Target, a methylase of polypeptide chain release factors-like protein from Actinomycetes: MNLDPATRLARRPAQRTGPVVCSLLGRDWDVLRGVHCPADDFSTAYFTAHLPYGPGPFLEMGCGAGVTAITAALQGSSQVMAVDVSAAAVRNTELNARRHGVADTVRAVHSDLFTDVPAGEYDVIFWNSSFVDAPAPEGLPADLARIVFDPGYSLHRRYLHEAQQFLPPCGRLLLGFGSLGNHDLLERLAGEAGLRPVVRDSVTVPGPARLGYSLIELVRTGGAG

Starting design, a 63-residue minibinder: KRLVEVPVEGSDDTDDLENEAFLNLGILFISQEIPKESVEKAKVKKIIKLPGENRYLVILEID

Computed backbone of the complex, before any changes:
Amino acid sequence: MNLDPATRLARRPAQRTGPVVCSLLGRDWDVLRGVHCPADDFSTAYFTAHLPYGPGPFLEMGCGAGVTAITAALQGSSQVMAVDVSAAAVRNTELNARRHGVADTVRAVHSDLFTDVPAGEYDVIFWNSSFVDAPAPEGLPADLARIVFDPGYSLHRRYLHEAQQFLPPCGRLLLGFGSLGNHDLLERLAGEAGLRPVVRDSVTVPGPARLGYSLIELVRTGGAG
Amino acid sequence: KRLVEVPVEGSDDTDDLENEAFLNLGILFISQEIPKESVEKAKVKKIIKLPGENRYLVILEID
């Protein structure tokens, strides 16, 4: 059988939802009904392990079950804003923040990207992006489709523009990206937003598909930095 | 050199089994704080079909 890599990614068993308890990164995570289970999600594991956490405020777009946002708090971020368009994901992140003892540090907000995020500044802003520039396959639940697909990069365009309102001059805007992404379109959209993508870390998983993952920093052009 | 056994659920397509095994190895190594370079250098040594439907054990060789 010859499945294209984007279809393969969308169909991974790890894309299924709860209720379960799963293990990842040496910890147990509650996963509620309707929330994507992170246990078999290589991208969550990889990006969470390689993000440049610091002592300042951290924001994650698309927090899911909360693995990355909660890890930021455990790594010493002074405040963590966890944002998701799914109310179930917000509740799930709150549950896991309590499980891991960081409920006083992590705030979860139900929002379409930055629309309902309270004003503020974050030293690190991160989105493990839906980097496949294609429509989702027919029959895929909308929650799973949003994890992988962003046709025309309409969400990427909004992220690049909207995030800058929350980014101080020395703040870092980060994007989880992959080899299945449209790098040329990302570069064009970043340029329109006054940004340039810089690969800070990458990995290629061996195997016939040669899946690659890249942690990309979007750097302001013209010296804002 | 070491051998690592990775259980995989999936089709009997060898390419799919290998891709899944490497992704699962990556998750395991990252969770154990093993450098990503060890995953990148891994090679498939053997694929063993297990009892039951769609169950395999993939033997990977790492540095």

The site combines a helical surface of the target (Phe42, Ala45, Tyr46, Ala49 and His50), neighboring Leu24 and Leu25, and a strand from Asp201 to Val205 that runs into a loop from Pro206 to Arg210. The binder lays its first helix across this largely nonpolar surface, with its Asp16 and Glu20 forming salt bridges to target Arg8 and Arg12. From its second helix, Lys36 and Glu40 reach the target strand.

All structures and binding effects described here are computed predictions, not experimental measurements. Each design is compared with the working design, the best one up to that point.

## Design 1

I27K + S31V + E40K is predicted to impair binding severely, and the complex cannot be modelled reliably. In the starting design, binder Ile27 rests against target Asp40, Asp41 and Phe42, Ser31 hydrogen-bonds to the backbone of target Leu25, and Glu40 touches target Val203 and hydrogen-bonds to the Thr204 backbone. The edits put a charge beside an aromatic ring, remove a hydroxyl and reverse another charge. Any of these could be responsible.

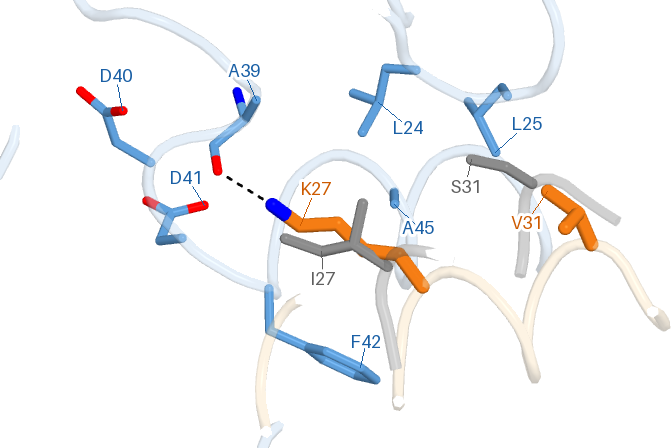
I27K and S31V near target Leu25, Asp40, Asp41 and Phe42, with old side chains gray, new ones orange and target residues blue. Only one of the repeated predictions is pictured each time, with dashes for its possible hydrogen bonds; the text follows the consensus of the predictions, so the two can differ.

## Design 2

With E18A + I30V + A42V, predicted binding is greatly impaired and no dependable placement emerges. Binder Glu18 lay against target Pro208, Ile30 against Phe42, Ala45 and Tyr46, and binder Ala42 only grazed target Pro206. Shortening the first two side chains may leave gaps while enlarging the third may cause crowding, but their effects cannot be separated.

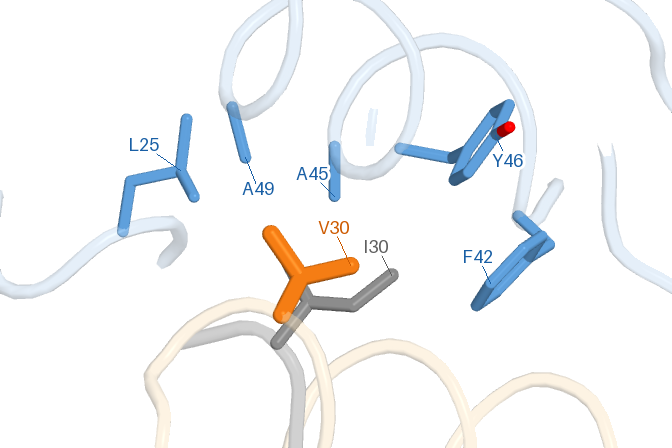
I30V beside target Phe42, Ala45 and Tyr46.

## Design 3

F22Y is predicted to improve binding and gives the new working design. Tyrosine lies against target Pro206 and Gly207 just as phenylalanine did, an arrangement that suits a flat ring. Its hydroxyl gains no evident partner, and binder Glu18 loses its contact with target Pro208, so the contacts do not explain the gain.

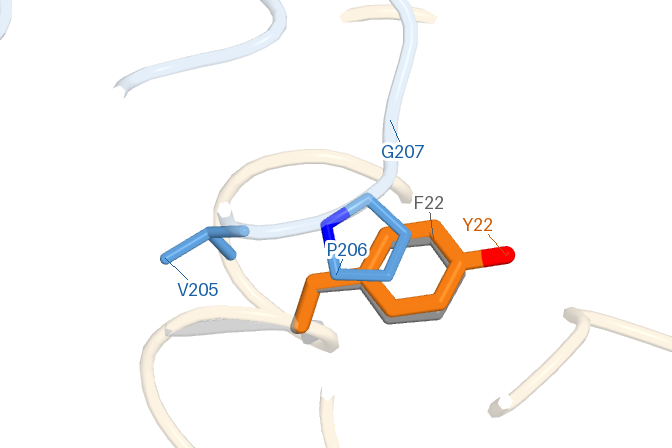
F22Y beside target Val205, Pro206 and Gly207.

## Design 4

Adding I27F to the Tyr22 design is predicted to impair binding. The larger side chain keeps target Phe42 and exchanges Asp40 and Asp41 for Leu24 and Ala45, seemingly good neighbors for an aromatic ring. Elsewhere, however, binder Leu23 loses target Leu211, and the hydrogen bonds from binder Asn24 to target Arg12 and from Ser31 to the target Leu25 backbone disappear. In this background, accommodating the ring may cost more than it returns.

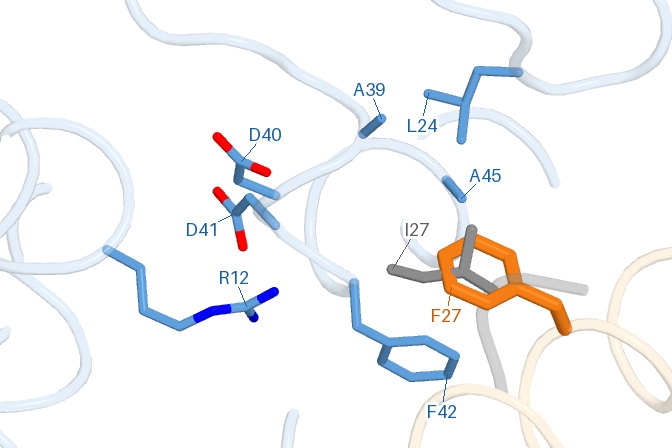
I27F among target Leu24, Asp40, Asp41, Phe42 and Ala45.

## Design 5

I30V + E40V is predicted to impair binding sharply, leaving the binder without a credible position. Valine has less reach than Ile30 toward target Phe42, Ala45 and Tyr46. At binder position 40 it replaces a long, charged side chain that lay along target Val203. Both designs containing I30V have fared badly, though neither tests it alone.

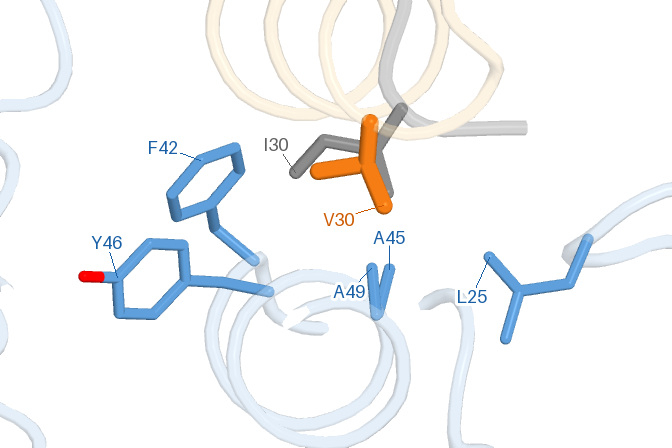
I30V facing target Phe42, Ala45, Tyr46 and Ala49.

## Design 6

For D16E + I30R, the prediction is a large impairment of binding, with no trustworthy model of the complex. Glutamate retains the charge that binder Asp16 used to pair with target Arg8. Arginine instead brings a long, charged side chain to the nonpolar patch formed by target Phe42, Ala45 and Tyr46. It is the likelier cause on chemical grounds, although it is not isolated.

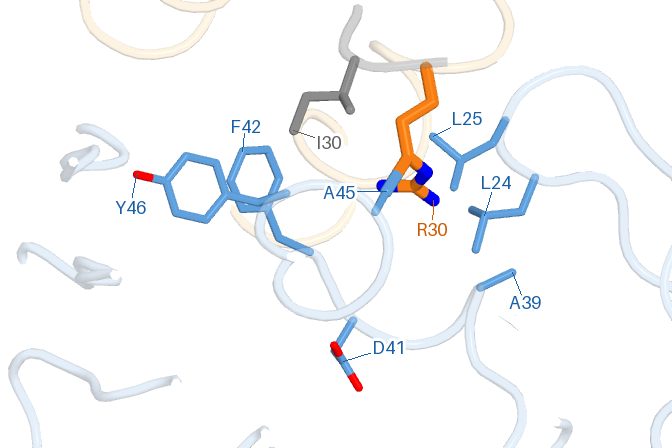
I30R near target Phe42, Ala45 and Tyr46.

## Design 7

Y22F + I27F is predicted to improve binding, and the result becomes the working design. Restored Phe22 stays against target Pro206 and Gly207, while Phe27 meets Leu24, Asp40, Phe42 and Ala45. Binder Glu18 regains target Pro208, and Phe29 now reaches Tyr46 and His50. Binder Leu23 loses target Arg12 and Leu211, and Asn24 loses its hydrogen bond to Arg12.

This sequence differs from the start only by I27F. The edit is thus favorable with Phe22 but unfavorable with Tyr22, as in design 4. One interpretation is that the two rings jointly determine how the helix settles on the target.

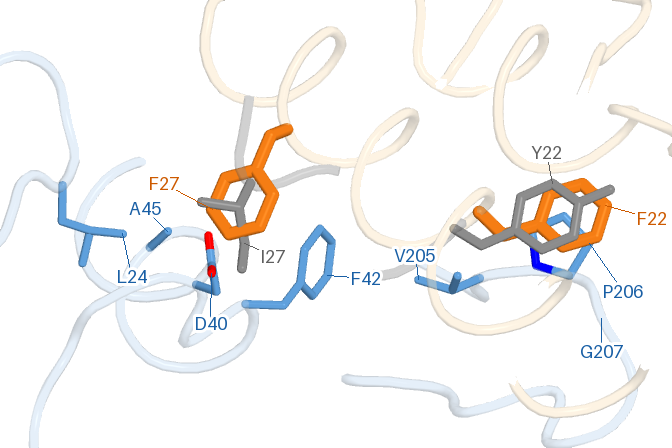
I27F and Y22F with target Leu24, Phe42, Ala45, Pro206 and Gly207.

## Design 8

S31D leaves predicted binding essentially unchanged and is not adopted here. In the working design, binder Ser31 no longer makes a lasting contact with the target, and aspartate makes none either. This probably explains why the added charge is tolerated.

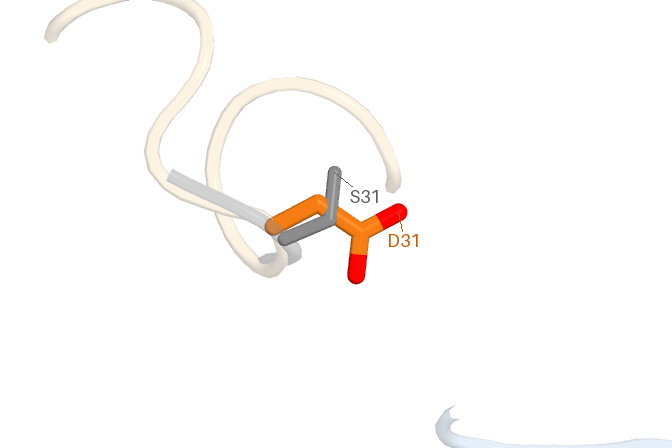
S31D, with no target residue close enough to be drawn.

## Design 9

E20Q + I30T + S31D is predicted to impair binding greatly, and the binder shifts on the target. Gln20 gives up the salt bridge that Glu20 made with target Arg12 and touches Arg8 instead. Thr30 leaves target Phe42, Ala45 and Tyr46 for Leu25, while Asp31 contacts Leu25 and hydrogen-bonds to the backbone of Leu25 and Gly26.

Binder Leu23 gains a backbone hydrogen bond with target Phe42 and a contact with Leu211, and Phe29 reaches Phe42. However, Leu23 no longer nestles against Phe42 and Val205, and Phe27 loses target Leu24. The new hydrogen bonds apparently cannot compensate for the disrupted nonpolar fit. Since S31D alone was neutral, suspicion falls on the other edits or on the combination.

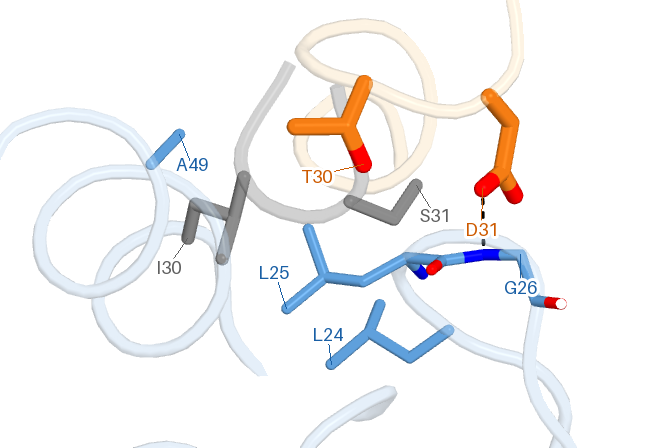
I30T and S31D near target Leu24, Leu25 and Gly26, with the old binder laid onto the new pose.

## Design 10

With G26A + F29Y + S31D, binding is predicted to improve, and all three edits enter the working design. Binder Gly26 hardly reached target Phe42, whereas the alanine methyl group sits against it. Alanine also generally favors a helix more than glycine does. Tyr29 keeps the contacts of Phe29 with target Tyr46 and His50 and adds a hydrogen bond to His50, though it loses Val203. Binder Phe27 also lets go of target Asp40.

Asp31 remains clear of the target and was neutral alone. The gain therefore probably comes from Ala26, Tyr29 or both.

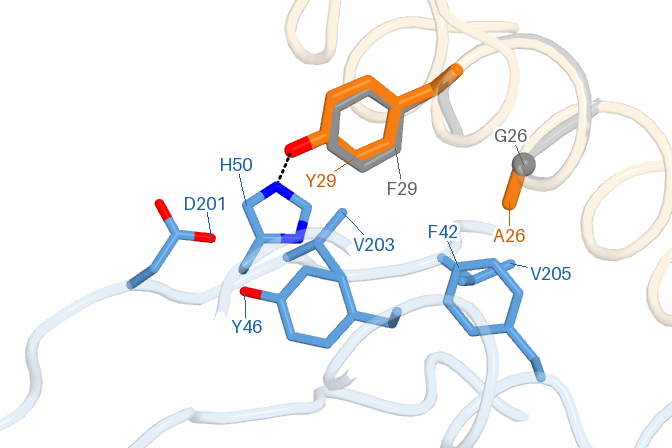
F29Y and G26A near target Phe42, Tyr46 and His50, with the old binder laid onto the new pose.

## Design 11

I30T + E53P is predicted to impair binding. Thr30 still touches target Phe42, Ala45 and Tyr46, and binder Tyr29 gains Val203. Threonine is smaller and more polar than isoleucine, however, so it may cover the same patch less well. Position 53 lies in a binder loop and has no persistent target contact with either residue.

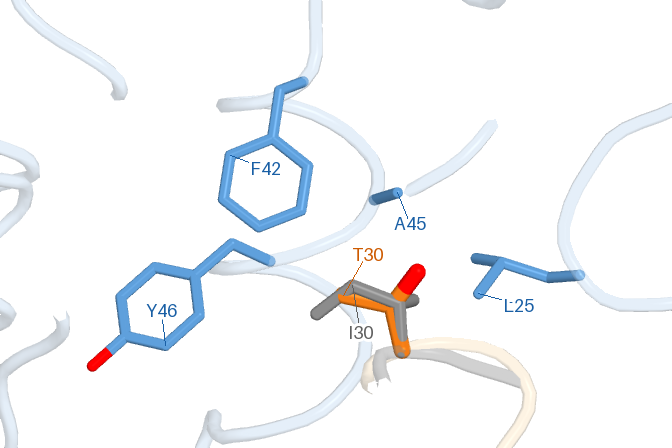
I30T against target Phe42, Ala45 and Tyr46, with the old binder laid onto the new pose.

## Design 12

On its own, E53P has no appreciable effect on predicted binding and is not kept. Neither glutamate nor proline engages the target from this loop. The result points to I30T as the source of the loss in design 11.

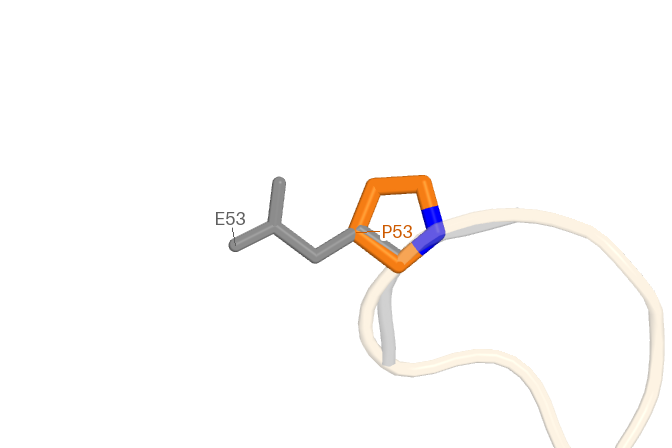
E53P, with the old binder laid onto the new pose and no target residue close enough to be drawn.

## Design 13

L25I is predicted to leave binding about the same, so the working design stands. Although binder position 25 belongs to the interface helix, neither side chain holds a contact with the target. Exchanging one nonpolar isomer for another appears to matter little there.

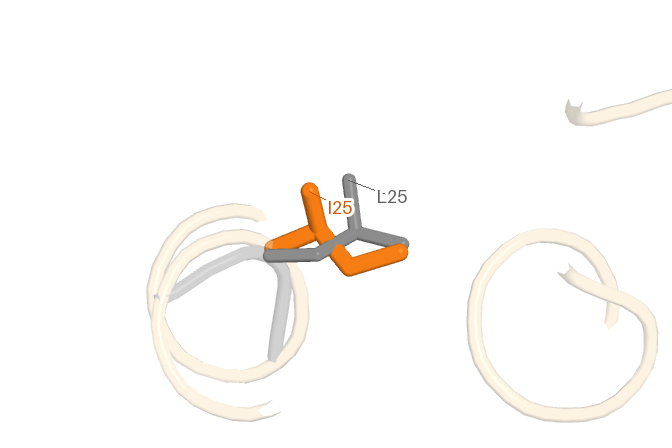
L25I, with the old binder laid onto the new pose and no target residue near enough to appear.

## Design 14

Under I30T + D63E, predicted binding is impaired. As in design 11, Thr30 retains target Phe42, Ala45 and Tyr46, and binder Tyr29 picks up Val203. D63E is a conservative edit at the binder's C terminus, with no sustained target contact before or after. The polar threonine is again the more plausible cause.

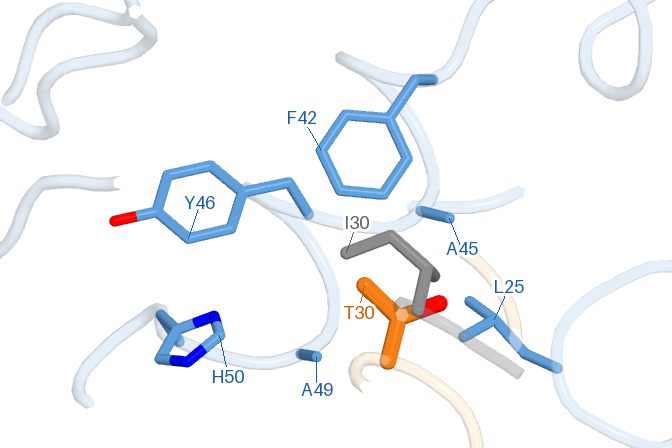
I30T beside target Phe42, Ala45, Tyr46 and Ala49.

## Design 15

E20Q + I30T + E53P is predicted to impair binding. Binder Glu20 has no stable target partner in this working design, so glutamine breaks no salt bridge, and Pro53 also stays clear. Thr30 keeps the neighbors of Ile30, while binder Glu18 loses target Pro208. The recurring loss with threonine suggests that touching target Phe42, Ala45 and Tyr46 is not enough without a suitably large, nonpolar side chain.

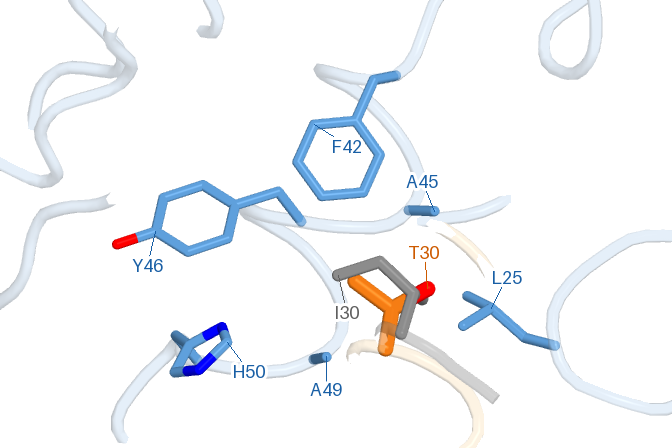
I30T near target Phe42, Ala45, Tyr46 and His50.

## Design 16

F27K + L28Y + E33F is predicted to impair binding heavily, and the binder's placement becomes uncertain. Lysine replaces the ring that lay among target Leu24, Phe42 and Ala45. Binder Leu28 and Glu33 had no regular target contacts. Losing Phe27 is the simplest explanation and fits the poor result with Lys27 in design 1, but the two new aromatic residues may also contribute.

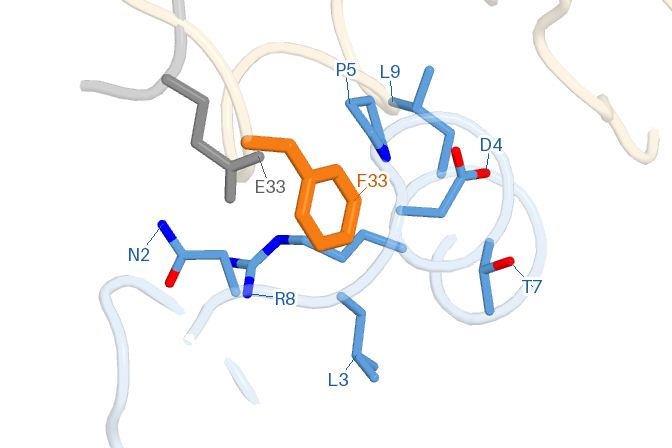
E33F near target Pro5, Thr7, Arg8 and Leu9, with the variant laid onto the earlier design's pose.

## Final design and preferences of the site

The best overall is design 10: KRLVEVPVEGSDDTDDLENEAFLNLAFLYIDQEIPKESVEKAKVKKIIKLPGENRYLVILEID

It differs from the start by G26A + I27F + F29Y + S31D. Its binding is predicted to be greatly improved, and its interface is modelled with confidence.

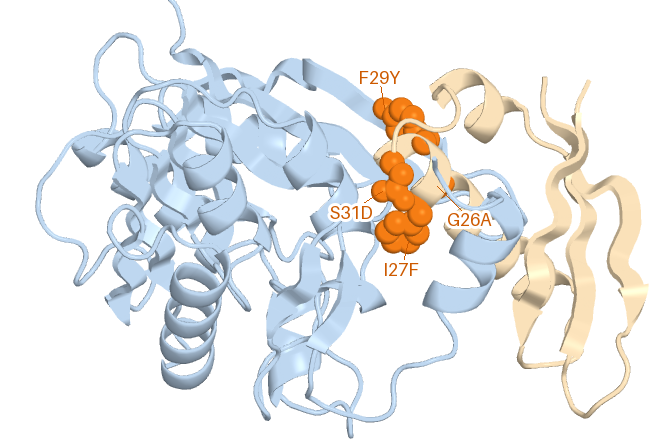
The whole final complex, with the target pale blue, the binder pale orange and the side chains that differ from the start shown as orange spheres.

The predictions favor a nonpolar helix face centered on target Phe42, made of binder Leu23, Ala26, Phe27 and Ile30. Position 30 does best with isoleucine, as every design with valine, threonine or arginine there is predicted to bind less well. Position 27 favors phenylalanine against target Leu24 and Ala45, provided that phenylalanine rather than tyrosine at position 22 covers Pro206 and Gly207. Small Ala26 and aromatic Tyr29, which hydrogen-bonds to target His50, are favored together.

Polar residues line the edges in the final model, although their individual contributions are untested. Binder Asp15, Glu18 and Asn19 meet target Pro208, and Asn19 hydrogen-bonds to the Ala209 backbone. Binder Lys36 pairs with target Asp201, while Lys36 and Glu40 flank Val203 and hydrogen-bond to the backbone of Ser202 and Thr204, respectively.

Binder positions 25, 31 and 53 tolerate the single edits tried there. The predictions argue against positive charge at 27 or 30 and against a smaller or more polar residue at 30. They also counsel caution in replacing Glu40, which is changed only in designs that fare very poorly.